Engineer: The target is the DUF234 domain-containing protein from Saprospirales.

Target sequence: MENVPFGKKKRGSTYRLIDEFSVFYHRFIQPNRKYTPGIWQHLAESQSYKIWAGYAFETLCHKHIHAVKQVLGISAVYTEINSLNVPNSSVQEGFQIDLLIDRKDKAINICEIKFHSGPFLINKGYYEKLIALRQQFIDFTHTRKQVFLTFITNYGIVPNSYSKEIVDAEIDLEQLMEAVV

Starting minibinder: QKSEHEEALEKMEFMVKIMEEHIGGKLSEKLKKAIEKFKKAADSGDLEKVLDYFMIILFLFIAEERREKKQ

Computed backbone of the complex, before any changes:
Amino acid sequence: MENVPFGKKKRGSTYRLIDEFSVFYHRFIQPNRKYTPGIWQHLAESQSYKIWAGYAFETLCHKHIHAVKQVLGISAVYTEINSLNVPNSSVQEGFQIDLLIDRKDKAINICEIKFHSGPFLINKGYYEKLIALRQQFIDFTHTRKQVFLTFITNYGIVPNSYSKEIVDAEIDLEQLMEAVV
Amino acid sequence: QKSEHEEALEKMEFMVKIMEEHIGGKLSEKLKKAIEKFKKAADSGDLEKVLDYFMIILFLFIAEERREKKQ
């Protein structure tokens, strides 16, 4: 009857989150059923938690787009929320934008979502990639709108000459969670 | 027999319980609100909301633990 290949049925954010949660739960929580001092620090440093947390944080941003808009101060602005995946072609390298906020007030937020163990560092190499990404987006869409490079991070961005130049807007975990709760 | 989702719910409830016990009376207002919403979602069987508030609780808890250690 239904001929859906394995994996073609969208696993959805719920199924993936449960699968990955089970991995870190089994590894770190199951063996320590009673409270053990320091367990949360050990969990936070583990690879299985970091994999889950990165995906979970991105999922929260998408699910709570109204909270993202509130922190950005654009709650009353009509927006279309999209993603963009441009494959490689003979004329340009491909690129991807996971969260794109296309605004009716002649602006666009192209968003980078980062989950790291501390404040996110933008070094020279990454700065150059961001310059290229913004230009690729402008070239592909031919937009005349103002393009804002927006970062959504768990612990903020390290202030340096690169971040001060390229980051147009910044949201951290606590600001986002305040708007959700 | 328990479903995979029922097992996940039990595990998340256990984790929220031990996080509550770890903090005791020092729960921040944000964390208290998130825990209340988690418990309501669990009572209603709304797995999507349970998962949603669990993520919020865990992220807030770890962020607050990180801040406490810096002091």

Analyst: All structures and binding effects here come from computation, not measurement.

Engineer: The first trial is A8R+F59I. How does it compare with the starting design, our template?

Analyst: It is far inferior by the score. Binder Phe59, on helix 3, nestles among target Trp52, Ala53, Ala56, Phe57, Leu60, Phe115 and Leu173. Isoleucine keeps only Phe57, Phe115 and Leu173, suggesting an underfilled hydrophobic pocket. However, Arg8 on helix 1 also reaches target Phe21 and the binder shifts, so the blame is uncertain.

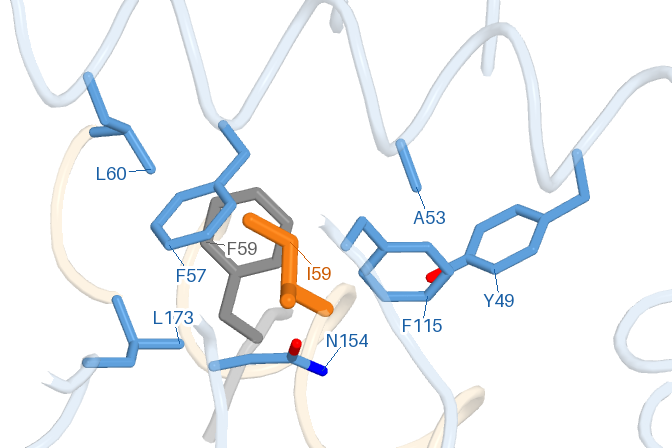
F59I near target Phe57, Phe115 and Leu173, with the old side chain gray, the new one orange and target residues blue. In every panel, a dashed line is a polar contact in that particular model; the text follows the consensus of the predictions, so the two can differ.

Engineer: What about I62M+A63G, on helix 3?

Analyst: The score is essentially unchanged, so the template stays. Binder Met62 trades target Tyr49 for Trp40 while keeping Ala44. Ala63 only grazes target Tyr155 and Leu173, so glycine has little contact to lose.

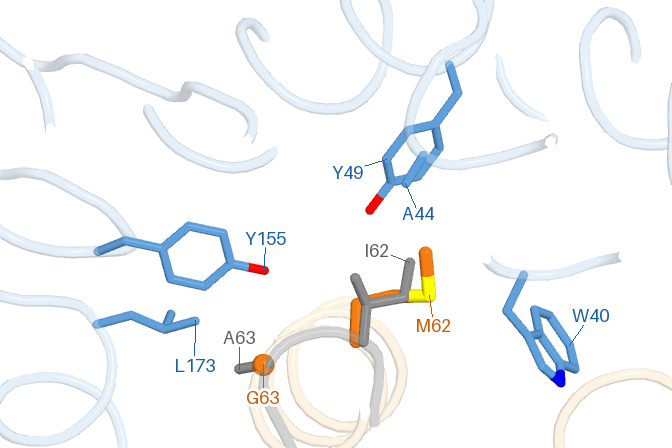
I62M+A63G beside target Trp40, Ala44, Tyr49 and Tyr155.

Engineer: And F59V+L60F?

Analyst: That pair is expected to hurt. Binder Val59 holds only target Trp52, Phe115 and Leu173. Phe60 adds target Leu173 to its Met177 contact, but extra bulk next door apparently cannot replace the ring in the pocket.

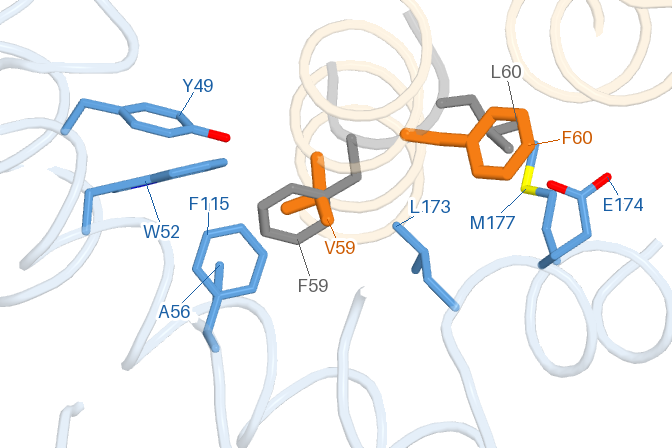
F59V+L60F with target Trp52, Phe115, Leu173 and Met177.

Engineer: How does F14G+L60A fare?

Analyst: It is inferior by the score. Binder Phe14, on helix 1, lies against target Tyr25, Ile29 and Arg33, and glycine loses them all, while Ala60 still meets target Met177. The lost packing and glycine's poor helix propensity are plausible causes, though neither change is isolated.

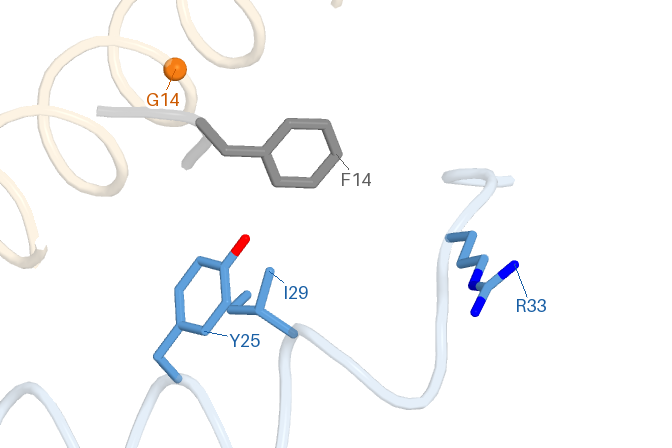
F14G opposite target Tyr25, Ile29 and Arg33.

Engineer: What does A34V+K69R do?

Analyst: It is expected to hurt. On helix 2, binder Ala34 skims target Val181, whereas valine meets Met177. Near the end of helix 3, arginine keeps lysine's contact with target Gln41. Binder Ala8 and Lys33 lose contacts, but no clear explanation emerges.

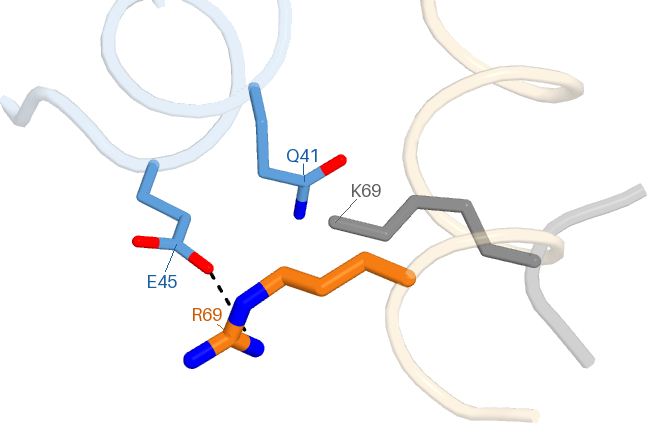
K69R near target Gln41 and Glu45.

Engineer: Next is F61H+K69Q.

Analyst: By the score, it is far inferior. Binder position 61, on helix 3, still meets target Trp40, but polar histidine probably suits that broad ring less well than phenylalanine. Gln69 also lets go of target Gln41, and binder Phe14 loses its packing.

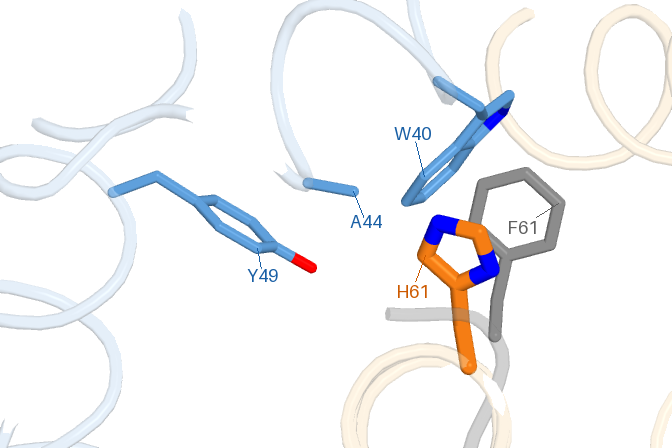
F61H near target Trp40, Ala44 and Tyr49.

Engineer: What happens with L58H+A63V?

Analyst: This is superior by the score and becomes the template. On helix 3, binder His58 gives up leucine's contact with target Phe24, keeps Tyr49 and Trp52, and hydrogen-bonds to Tyr49. Val63 settles against target Leu173, Glu174 and Met177, a surface alanine hardly reaches. The satisfied polar group, the fuller packing or both could be responsible.

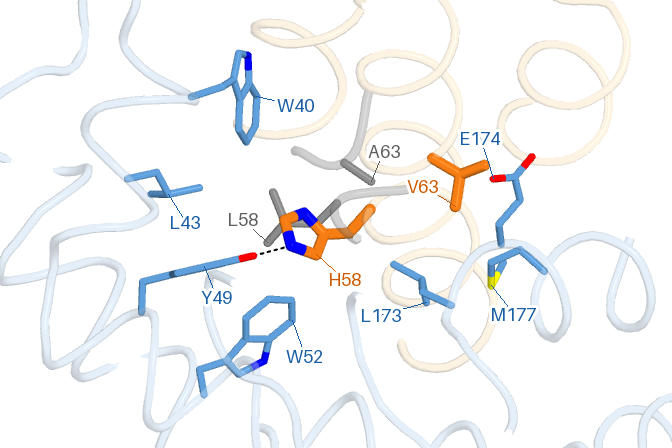
L58H+A63V among target Tyr49, Trp52, Leu173, Glu174 and Met177.

Engineer: On that template, what about E4R+I62M?

Analyst: The score is about level, so neither is kept. Early in helix 1, binder Arg4 replaces a like-charge encounter with target Asp19 by a salt bridge. Position 62, now against target Leu173, adds Phe115 as methionine. These attractive-looking contacts bring no net gain.

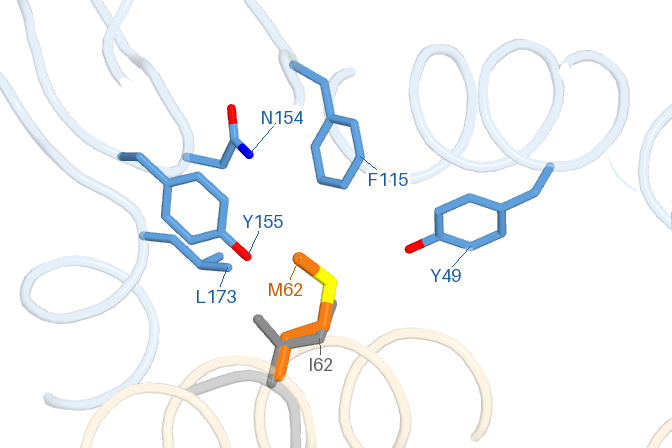
I62M near target Phe115 and Leu173.

Engineer: And A8V+F14M?

Analyst: It is expected neither to help nor to hurt. Binder Val8 sits more firmly on target Ile18 than alanine does, while Met14 loses Ile29 and merely brushes Tyr25 and Arg33. The effects may cancel, or the ring at 14 may be dispensable.

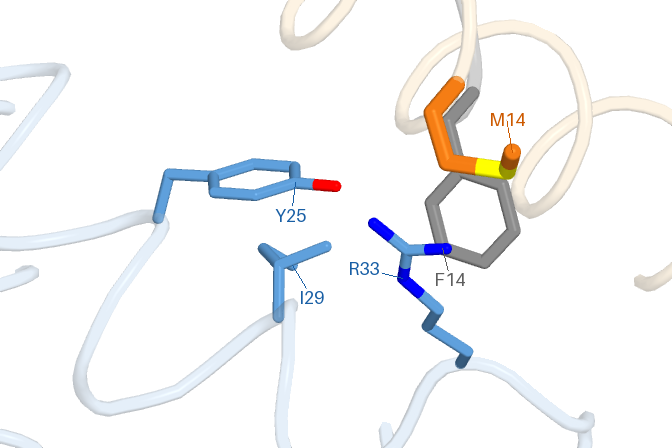
F14M facing target Tyr25, Ile29 and Arg33.

Engineer: How about D52W+R67W, both on helix 3?

Analyst: That is expected to hurt badly. Binder Asp52 hydrogen-bonds to target His64; tryptophan drops that bond and spreads over Leu60, His64, Ala67 and Leu176. Trp67 forfeits arginine's salt bridges to target Glu174 and Glu178. The binder shifts, perhaps to accommodate the added bulk.

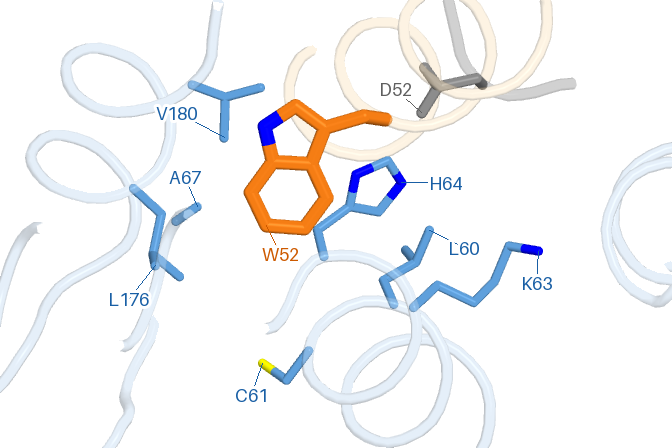
D52W among target Leu60, His64, Ala67 and Leu176.

Engineer: What comes of K11M+F54L?

Analyst: It roughly ties with the template, which stays. On helix 1, binder Met11 swaps lysine's hydrogen bond to target His26 for packing on Ser22 and His26, retaining Phe21 and Tyr25. On helix 3, Leu54 preserves phenylalanine's contacts with target Phe21 and Trp52, so an aromatic seems optional there.

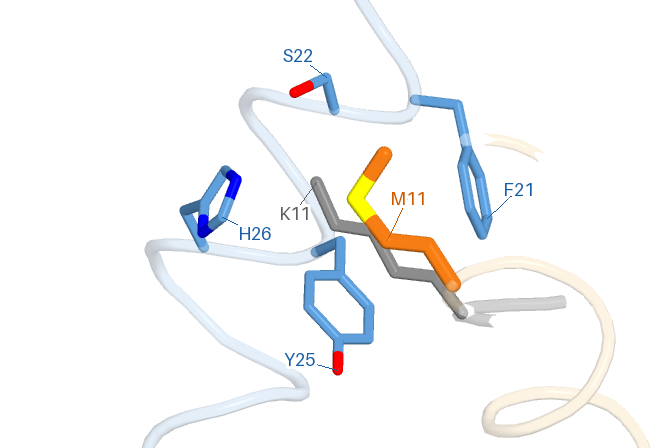
K11M beside target Phe21, Ser22, Tyr25 and His26.

Engineer: And M12A+M15F, on helix 1?

Analyst: The pair is inferior by the score. Shortening binder Met12 nearly removes its contact with target Phe21. Phe15 keeps target Phe24, Ile29 and Trp40 and adds Leu43, but also leaves Phe21. Uncovering that ring may be the cost.

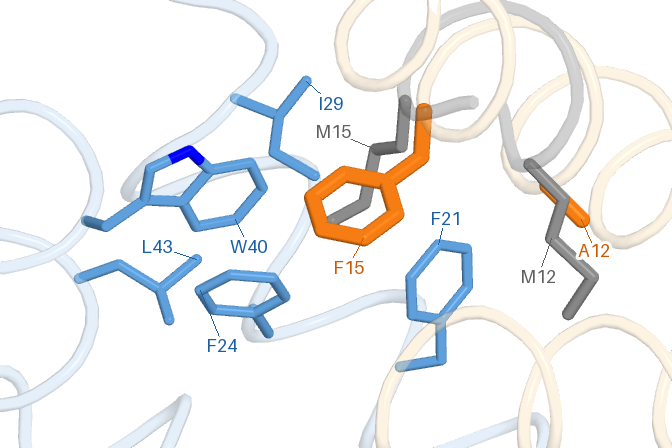
M12A+M15F around target Phe21, Phe24, Ile29, Trp40 and Leu43.

Engineer: What about I18F+K69E?

Analyst: The score hardly moves, and neither is adopted. On helix 1, binder Ile18 touches target Tyr35, and phenylalanine extends to Arg33, Lys34 and Trp40 without net benefit. Position 69 only brushes target Gln41 with either charge.

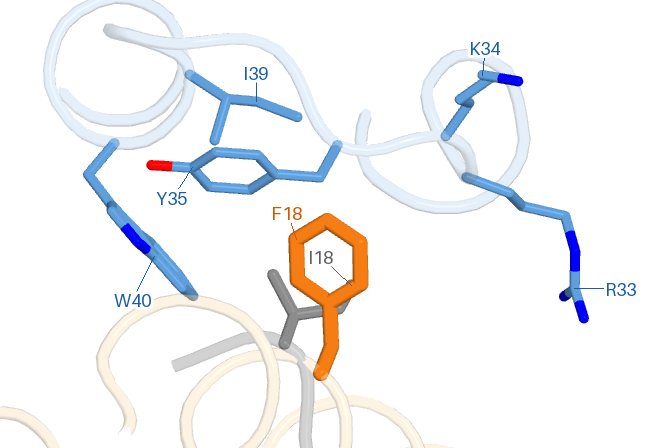
I18F near target Arg33, Lys34, Tyr35 and Trp40.

Engineer: How does M12F+D52M compare?

Analyst: It is expected to hurt. Binder Phe12 keeps target Phe21 and adds Ile18, while Met52 touches target His64 but loses the hydrogen bond. Both replacements of Asp52 break that bond and accompany a decline, which suggests it matters, although neither comes alone.

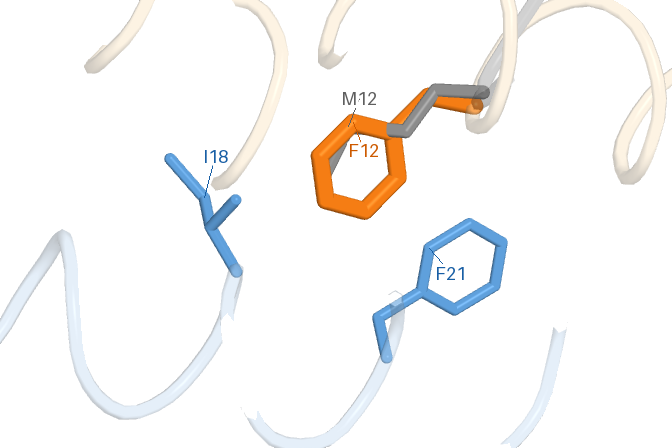
M12F beside target Ile18 and Phe21.

Engineer: Then L60V+R67E?

Analyst: There is little difference by the score, so the template stands. Binder position 60 skims target Met177 and Val181 either way. Glu67 abandons the salt bridges and puts a like charge near target Glu174. That tolerance suggests lost bridges alone do not explain the D52W+R67W result.

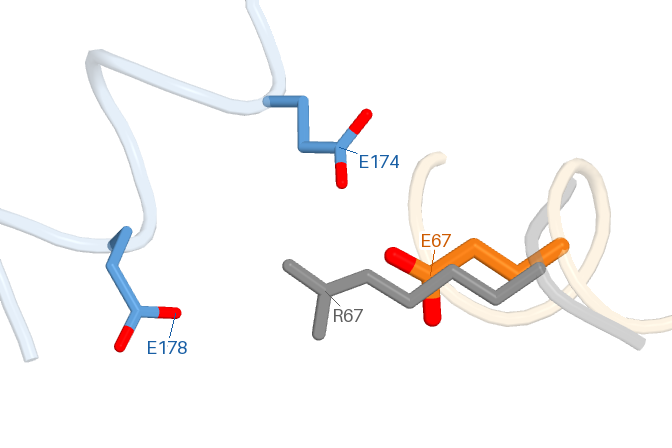
R67E near target Glu174 and Glu178.

Engineer: What does F59L+L60Y give?

Analyst: A design far inferior by the score. Binder Leu59 loses target Ala56 and Phe57, keeping Leu60, Phe115, Leu173 and Met177. Tyr60 reaches further than leucine and hydrogen-bonds to the target backbone at Met177 and Val180. Again a smaller residue at 59 accompanies a decline, though bulk at 60 could contribute.

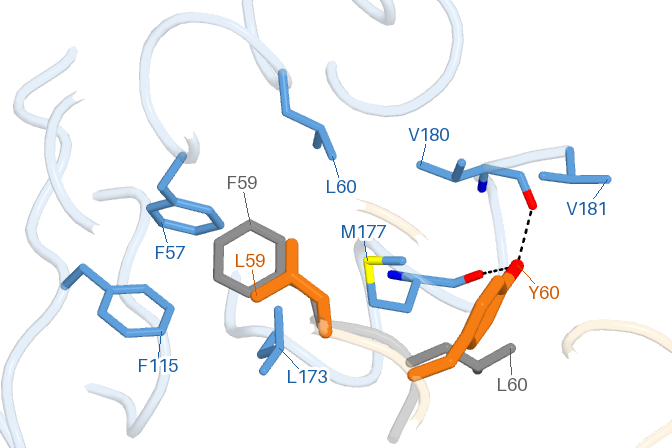
F59L+L60Y among target Phe57, Leu60, Phe115, Leu173, Met177 and Val180.

Engineer: And M15F+L27A?

Analyst: It is expected to help and becomes the template. Binder Phe15 retains methionine's contacts with target Phe21, Phe24, Ile29 and Trp40, and adds Trp52. Position 27, in a binder loop, makes no lasting target contact as either residue. Given the M12A+M15F result, the ring may suit this aromatic patch when Met12 remains, but an indirect effect of L27A is also possible.

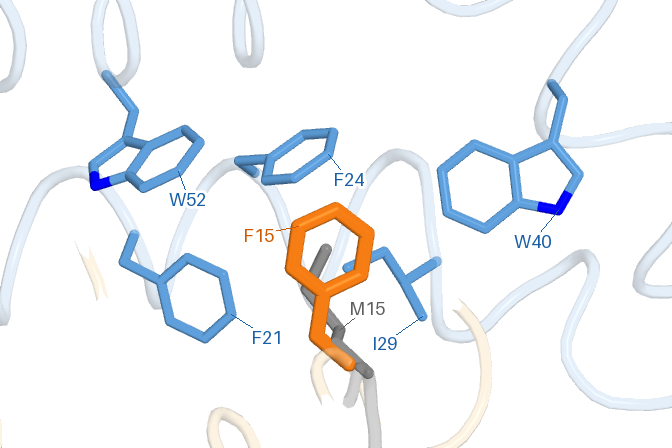
M15F among target Phe21, Phe24, Ile29, Trp40 and Trp52.

Engineer: Which design is best overall?

Analyst: The one carrying M15F+L27A+L58H+A63V, which is superior to the start by the score and has a confidently predicted interface.

Final sequence: QKSEHEEALEKMEFFVKIMEEHIGGKASEKLKKAIEKFKKAADSGDLEKVLDYFMIIHFLFIVEERREKKQ

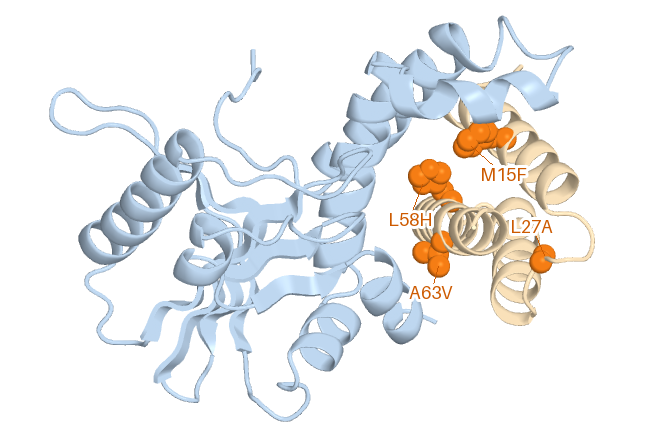
The final complex, with the target pale blue, the binder pale orange and side chains that differ from the start as orange spheres.

Engineer: What does this target want from a binder?

Analyst: The predictions favor hydrophobic packing from helices 1 and 3, with a few well-placed polar groups, though paired changes leave individual credit uncertain. On helix 3, they favor Phe59 in the pocket by target Phe57 and Phe115, Phe61 against Trp40, and Val63 against Leu173 and Met177. Binder His58 and Asp52 supply hydrogen bonds to target Tyr49 and His64. On helix 1, they favor Phe15 in the aromatic patch, with Met12 covering target Phe21.

Binder positions 4, 11, 18, 54 and 62 appear more forgiving, and extra contacts or matched charges do not reliably pay. The predictions argue against shrinking binder positions 59 or 12, or putting glycine at 14, histidine at 61, large aromatics at 60 or bulky hydrophobics at 52.